Substitutions in a minibinder against the Rrf2 family repressor of oqxAB

The target was the Rrf2 family transcriptional repressor of oqxAB, from Pseudomonadota.

Target sequence: MVDLRFSSALQIMLSVANAAQLGVDIVSSAQLAVGLNSNPSFVRKLLVPLSQAGLLSSIKGKFGGVTLGKAPAQITLADIYVAINPTRKLFASRDDIPHRCFVTANMDRIFEDVSTRSQAAVLGVLAELTLERYLREYAVRS

Starting binder sequence: NNLTPEERAALEERLADLYEILAALIEIYEAAKDTASPPGREYRLNNIEWLRERIRDVERRLQ

Here is the predicted structure of the unmutated complex.
Amino acid sequence: MVDLRFSSALQIMLSVANAAQLGVDIVSSAQLAVGLNSNPSFVRKLLVPLSQAGLLSSIKGKFGGVTLGKAPAQITLADIYVAINPTRKLFASRDDIPHRCFVTANMDRIFEDVSTRSQAAVLGVLAELTLERYLREYAVRS
Amino acid sequence: NNLTPEERAALEERLADLYEILAALIEIYEAAKDTASPPGREYRLNNIEWLRERIRDVERRLQ
């Protein structure tokens, strides 16, 4: 239905950055699950790729969790998108169409060109948007 | 109430998850309360209170 991975990942990144401003540098998956109205297991599935991308750092132990891996000004929304959707395309090619004519013979190239151009435009917009830009509006005392 | 068996099971599972999270948040708060800054302590307390409200909401739906 609706893919919540990007919006959830963005909320996670904003939540960790906001907690750091409040003196809570290490945020657990349990704490993040509260804000997402979700469970820690779902949250942990997003924390892994965000940590692998260097956007978060993992802290081990009973009271472990994550902290920011970079300053908010150095994190773009494109970084977050790519971290959680490295292979996701905007459009899928049809691979179930028999090769019968000029159009069907070239559809793979046509959709690859359209997909590449569209993805570049989306990532270009997201690359201009930093986590810091939105942190002011998200930062509340609780 | 008007819950199907499937809806009731889902709410009971959510409630169990919420209590597990609550236990974890209380433990984190207790471990940090004597060294936390006032904003950091308030942050943790607000998370606990928000979660208690969510638990109460689910419990009401199960009545």

All structures and binding effects described here were computed rather than measured.

The Y43F variant was predicted to bind more weakly than the starting design, the first incumbent. The substitution removed a hydroxyl from a ring on the binder's second helix. Neither design could be placed reliably on the target, so contacts offered no explanation.

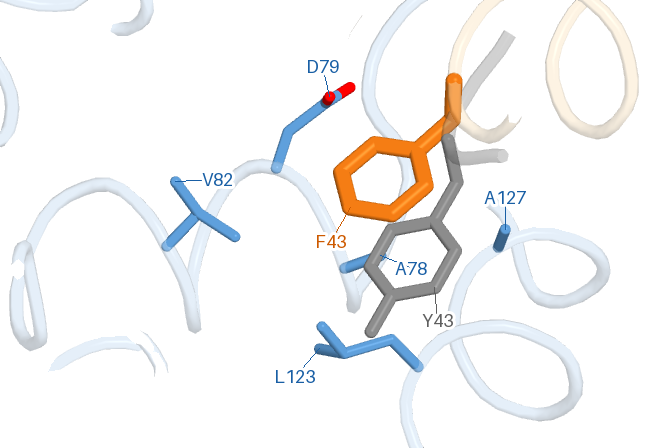
Y43F, with the old binder laid onto the new pose, showing the old side chain in gray, the new one in orange and target A78, D79, V82, L123 and A127 in blue. Throughout, dashed lines are the polar contacts of just the one model drawn; only those that persist from model to model count as bonds in the text.

Carrying P39L, the binder was expected to bind less readily. Leucine replaced a conformationally restricted proline near the start of helix 2, but the binding mode remained uncertain, and the proline was kept.

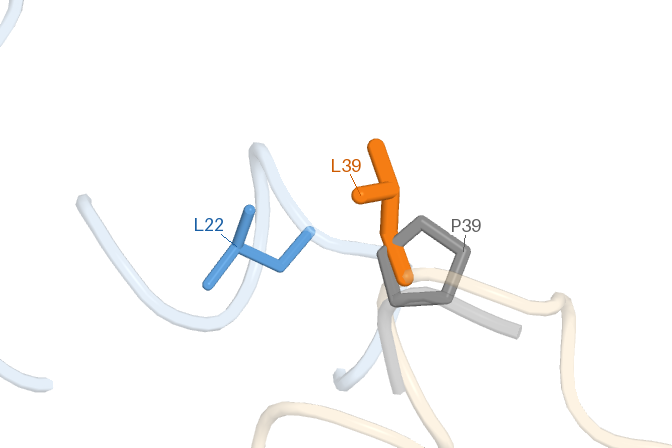
P39L, shown with target L22.

Compared with the incumbent, the binder carrying E27D showed about the same predicted affinity. This helix 1 side chain became shorter and kept its negative charge. No dependable pose emerged, and the starting design stayed in place.

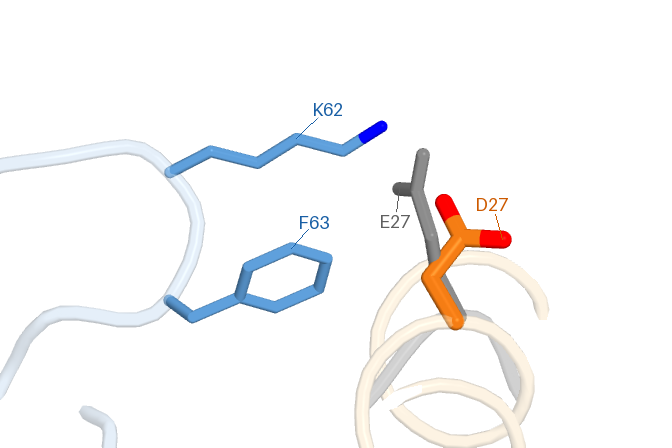
E27D, shown with target K62 and F63.

Predicted affinity for E27Q was compromised. Glutamine preserved the length of glutamate but not its charge. Since aspartate had been tolerated, charge seemed to matter more than reach, although there was no trustworthy pose to confirm it. Glutamate was retained.

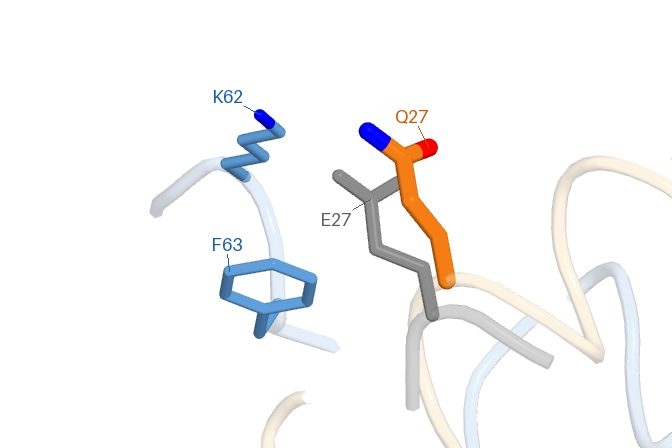
E27Q, shown with target K62 and F63.

With Y43L installed, the design was modelled as an inferior binder. A smaller, branched side chain replaced the aromatic ring on helix 2. Ring surface may have been useful here, but the docking was still unresolved, and the substitution was dropped.

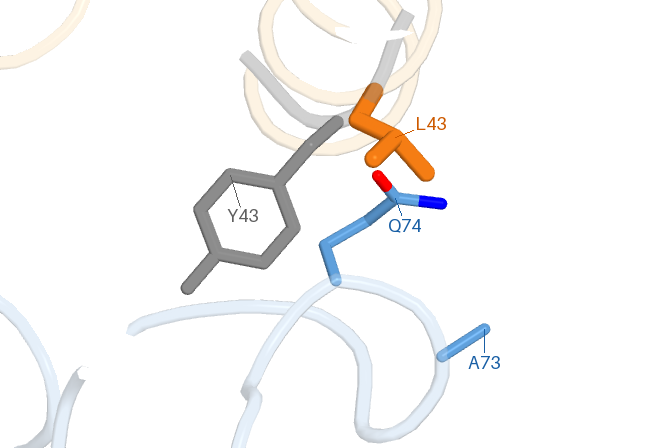
Y43L, with the old binder laid onto the new pose and target A73 and Q74 drawn.

The L25M variant was predicted to bind more weakly than the incumbent. A branched leucine on helix 1 gave way to a longer, more flexible side chain that was still nonpolar. With neither design convincingly positioned on the target, contacts could not account for the loss. Leucine remained.

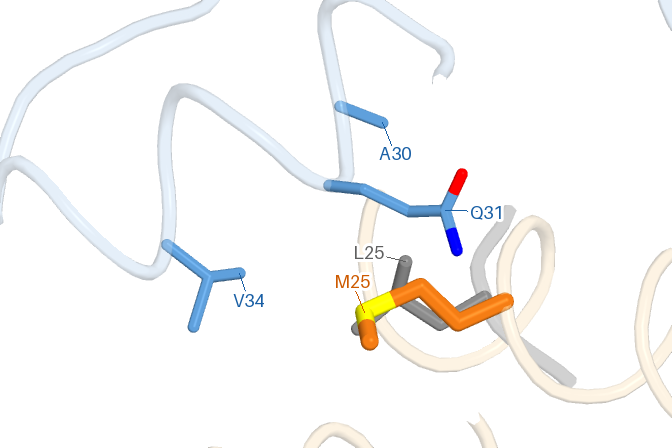
L25M, shown with target A30, Q31 and V34.

Bearing Y43W, the binder was expected to bind more readily than the incumbent and took its place. Where tyrosine had given no reliable pose, tryptophan settled against target A19, L22, V24, V27 and Q31. The broad indole probably covered this largely nonpolar patch in a way that tyrosine, phenylalanine and leucine could not.

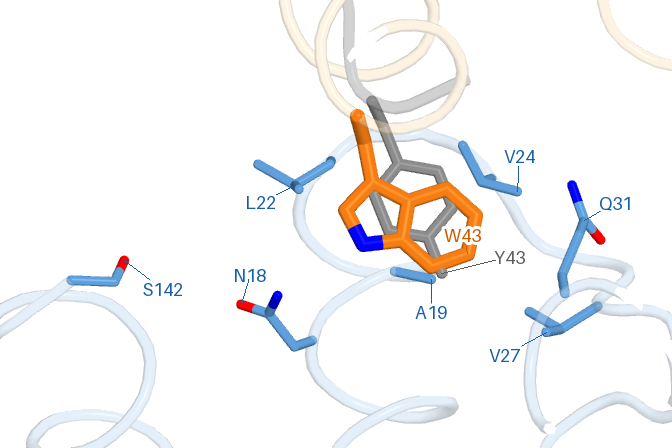
Y43W, shown with target residues including A19, L22, V24, V27 and Q31.

Relative to the incumbent, the binder carrying E27Y+I28W showed a large loss of computed affinity. On the incumbent's helix 1, E27 formed a salt bridge with target K62 and lay against target F63, while I28 touched target Q31 and F63. The variant had no well-defined pose and was set aside. Lost charge or added bulk could each have been responsible, and the pair did not separate them.

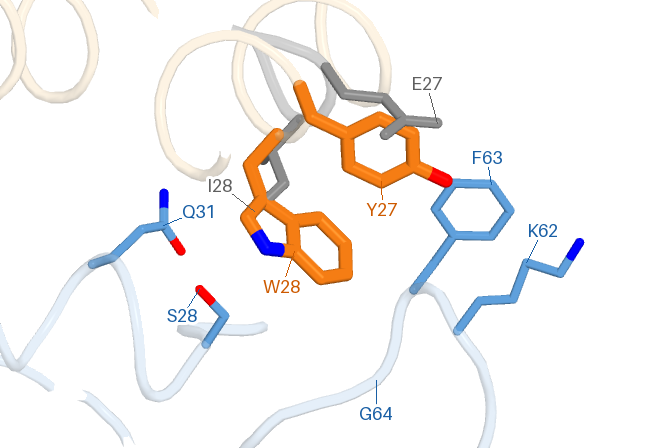
E27Y+I28W, shown with target S28, Q31, K62, F63 and G64.

Predicted affinity for W50F was greatly improved, and the substitution was carried forward with Y43W. Tryptophan on helix 2 had rested on target V34, whereas phenylalanine only grazed it. Reduced contact did not itself explain the gain; perhaps the smaller ring let the rest of the interface seat more comfortably.

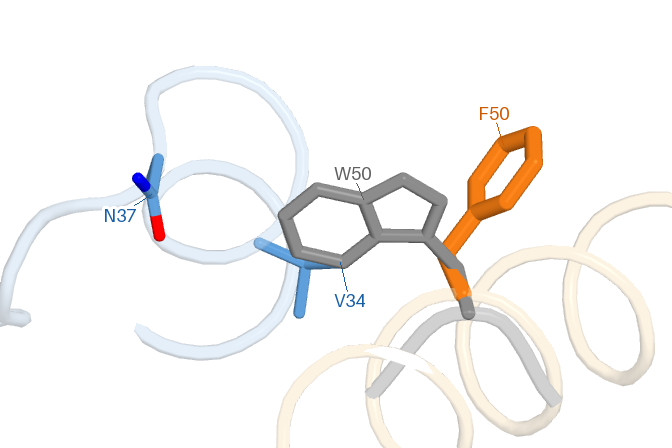
W50F, shown with target V34 and N37.

With I21M+A31W installed, the design was modelled as a superior binder, and both helix 1 substitutions entered the incumbent. Isoleucine had contacted target P40, and the longer, more flexible methionine reached target A33 and V34 as well. Binder position 31 met target F63 before and after, though tryptophan offered that ring a much broader surface. Binder L51 also gained contact with target V34. Either substitution, or both, could have supplied the benefit.

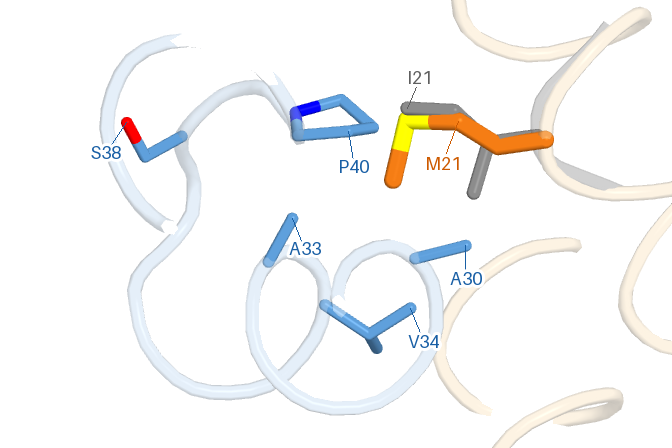
I21M, shown with target A30, A33, V34, S38 and P40.

The I28L+G40F variant was predicted to bind much more weakly than the incumbent and was discarded. Binder I28 had sat against target Q31 and F63, and G40 on helix 2 had made a main-chain hydrogen bond to the backbone of target L22. The variant could no longer be placed with confidence. Such a close backbone approach plausibly left no room for a phenyl ring, but altered branching at position 28 may also have hurt.

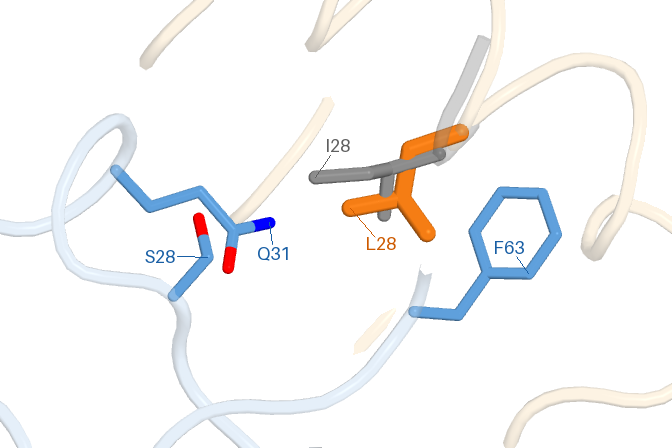
I28L, with the variant laid onto the earlier design's pose and target S28, Q31 and F63 drawn.

Given W31I, the binder was expected to engage the target far less readily. Both side chains touched target F63, so the mere presence of that contact did not account for the difference. A flat indole may have matched the phenyl ring better, and beta-branched isoleucine may have suited this helical site less well than either tryptophan or the original alanine. Tryptophan stayed.

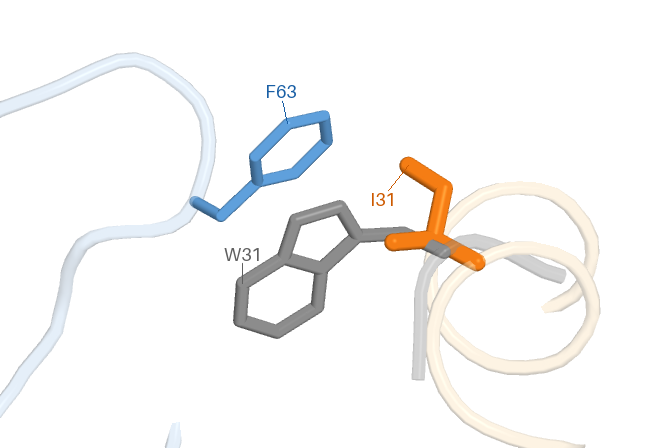
W31I, shown with target F63.

Against the incumbent, the binder carrying M21Y+L25K showed a large loss of computed affinity. Binder M21 had lain across target A33, V34 and P40, with L25, a turn along helix 1, against target A30 and Q31. The variant lacked a convincing pose and was not kept. A rigid ring replacing a flexible chain, or a charge entering a packed site, could have disrupted the fit.

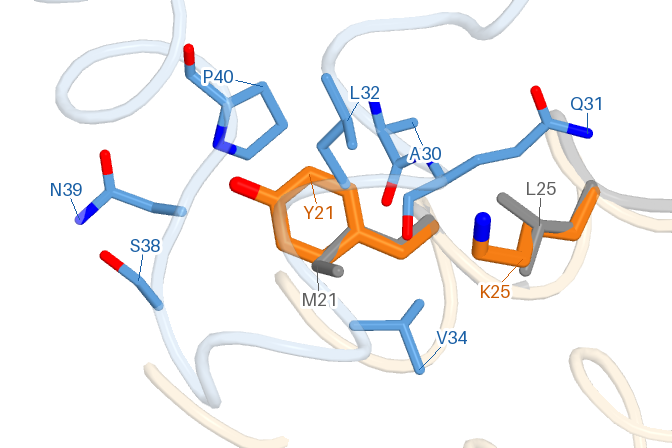
M21Y+L25K, with the variant laid onto the earlier design's pose and target residues including A30, Q31, V34 and P40 drawn.

Predicted affinity for L25Q was severely compromised. Exchanging the leucine that contacted target A30 and Q31 for a polar amide was enough to leave the pose undetermined. This suggested a need for nonpolar packing, consistent with the lysine-containing pair. Methionine had also fared worse in the starting background, so leucine's shape probably mattered too, and it was retained.

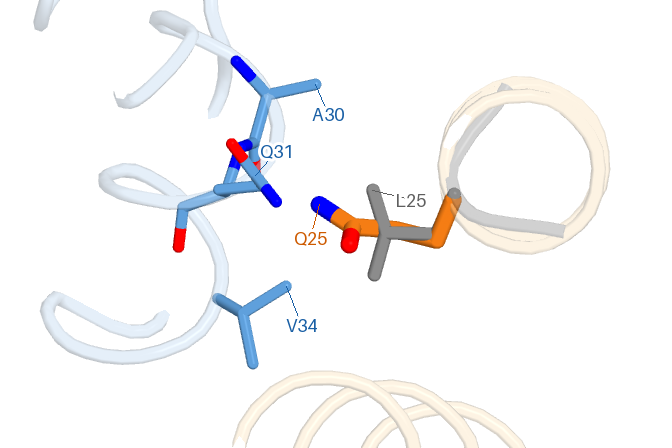
L25Q, shown with target A30, Q31 and V34.

With F50I installed, the design was modelled as a far inferior binder. Isoleucine made fuller contact with target V34 than phenylalanine had, but the binder shifted. Its R14 lost hydrogen bonds to target N37 and the backbone of target S38, and its I28 left target Q31. Tryptophan and isoleucine both leaned on target V34 and both fared worse than phenylalanine, suggesting that a light touch here best suited the wider interface. The incumbent stood.

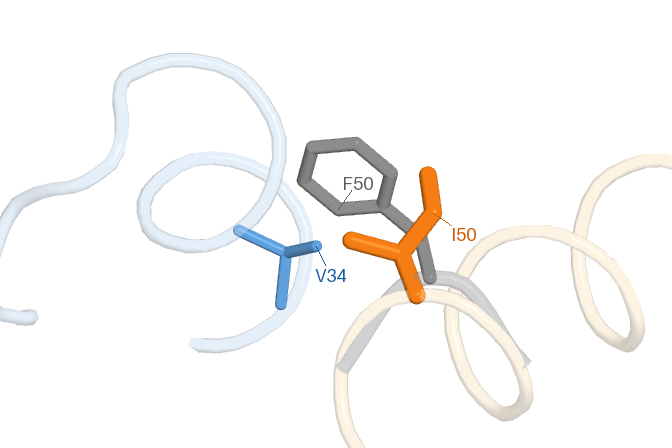
F50I, shown with target V34.

The A24E variant was predicted to bind more strongly than the incumbent and replaced it. Alanine on helix 1 had made no persistent contact, whereas glutamate reached target A30. Target V34 meanwhile gained contact with binder N47 and lost it with binder M21. No salt bridge to the target appeared for the new carboxylate, so the benefit may have come from packing by the longer side chain or from the small rearrangement nearby.

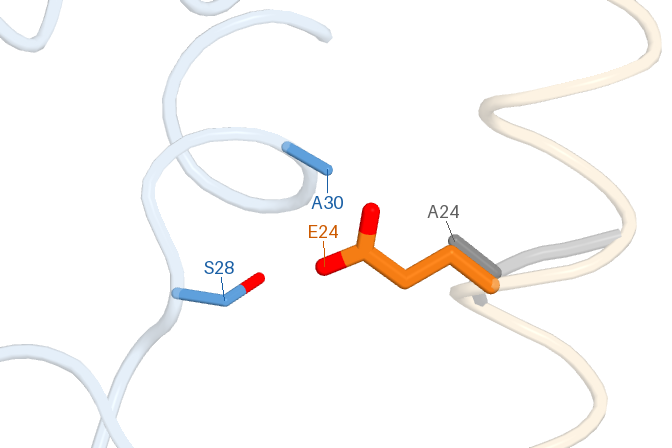
A24E, shown with target S28 and A30.

The best design overall was I21M+A24E+A31W+Y43W+W50F, which had a confidently modelled interface and was predicted to bind far better than the start.

Final binder sequence: NNLTPEERAALEERLADLYEMLAELIEIYEWAKDTASPPGREWRLNNIEFLRERIRDVERRLQ

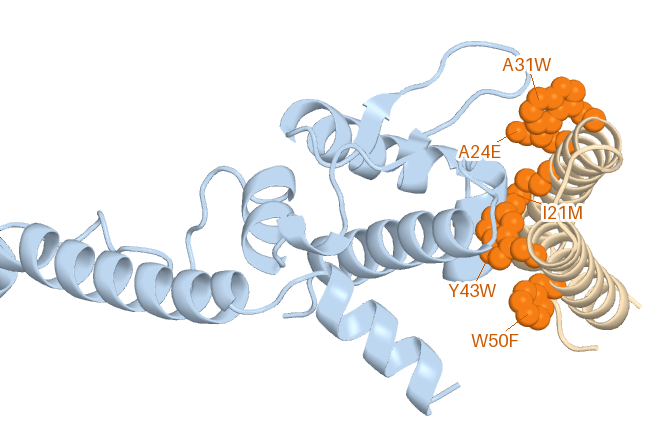
The whole final complex, with the target in pale blue, the binder in pale orange and the side chains that differ from the start as orange spheres.

Taken together, the predictions favored a binder that packed both helices against the target. On helix 2, they called for tryptophan at position 43, covering target A19, L22, V24, V27 and Q31, over any of the smaller residues tried. Nearby, binder S37 and G40 hydrogen-bonded to the backbone of target L22, binder P39 rested on that leucine, and binder R44 met target V24. Keeping the proline was favored, and probably the glycine too. Binder N47 and L51 covered target V34, while position 50 did best with a phenylalanine that only brushed it.

On helix 1, the predictions favored leucine at 25 and glutamate at 24, both against target A30, an acidic residue at 27 facing target K62, and tryptophan at 31 on target F63. Binder M21 on target P40 and binder I28 against target Q31 and F63 belonged to the same face, though neither was varied alone. Binder R14 added a hydrogen bond to target N37.

The changes to avoid, on this computed evidence, were methionine or a polar residue at binder position 25, loss of the charge at 27, isoleucine at 31 or 50, and tryptophan at 50. Aromatic bulk at 21, 28 or 40 was also suspect, though it was tried only in paired substitutions.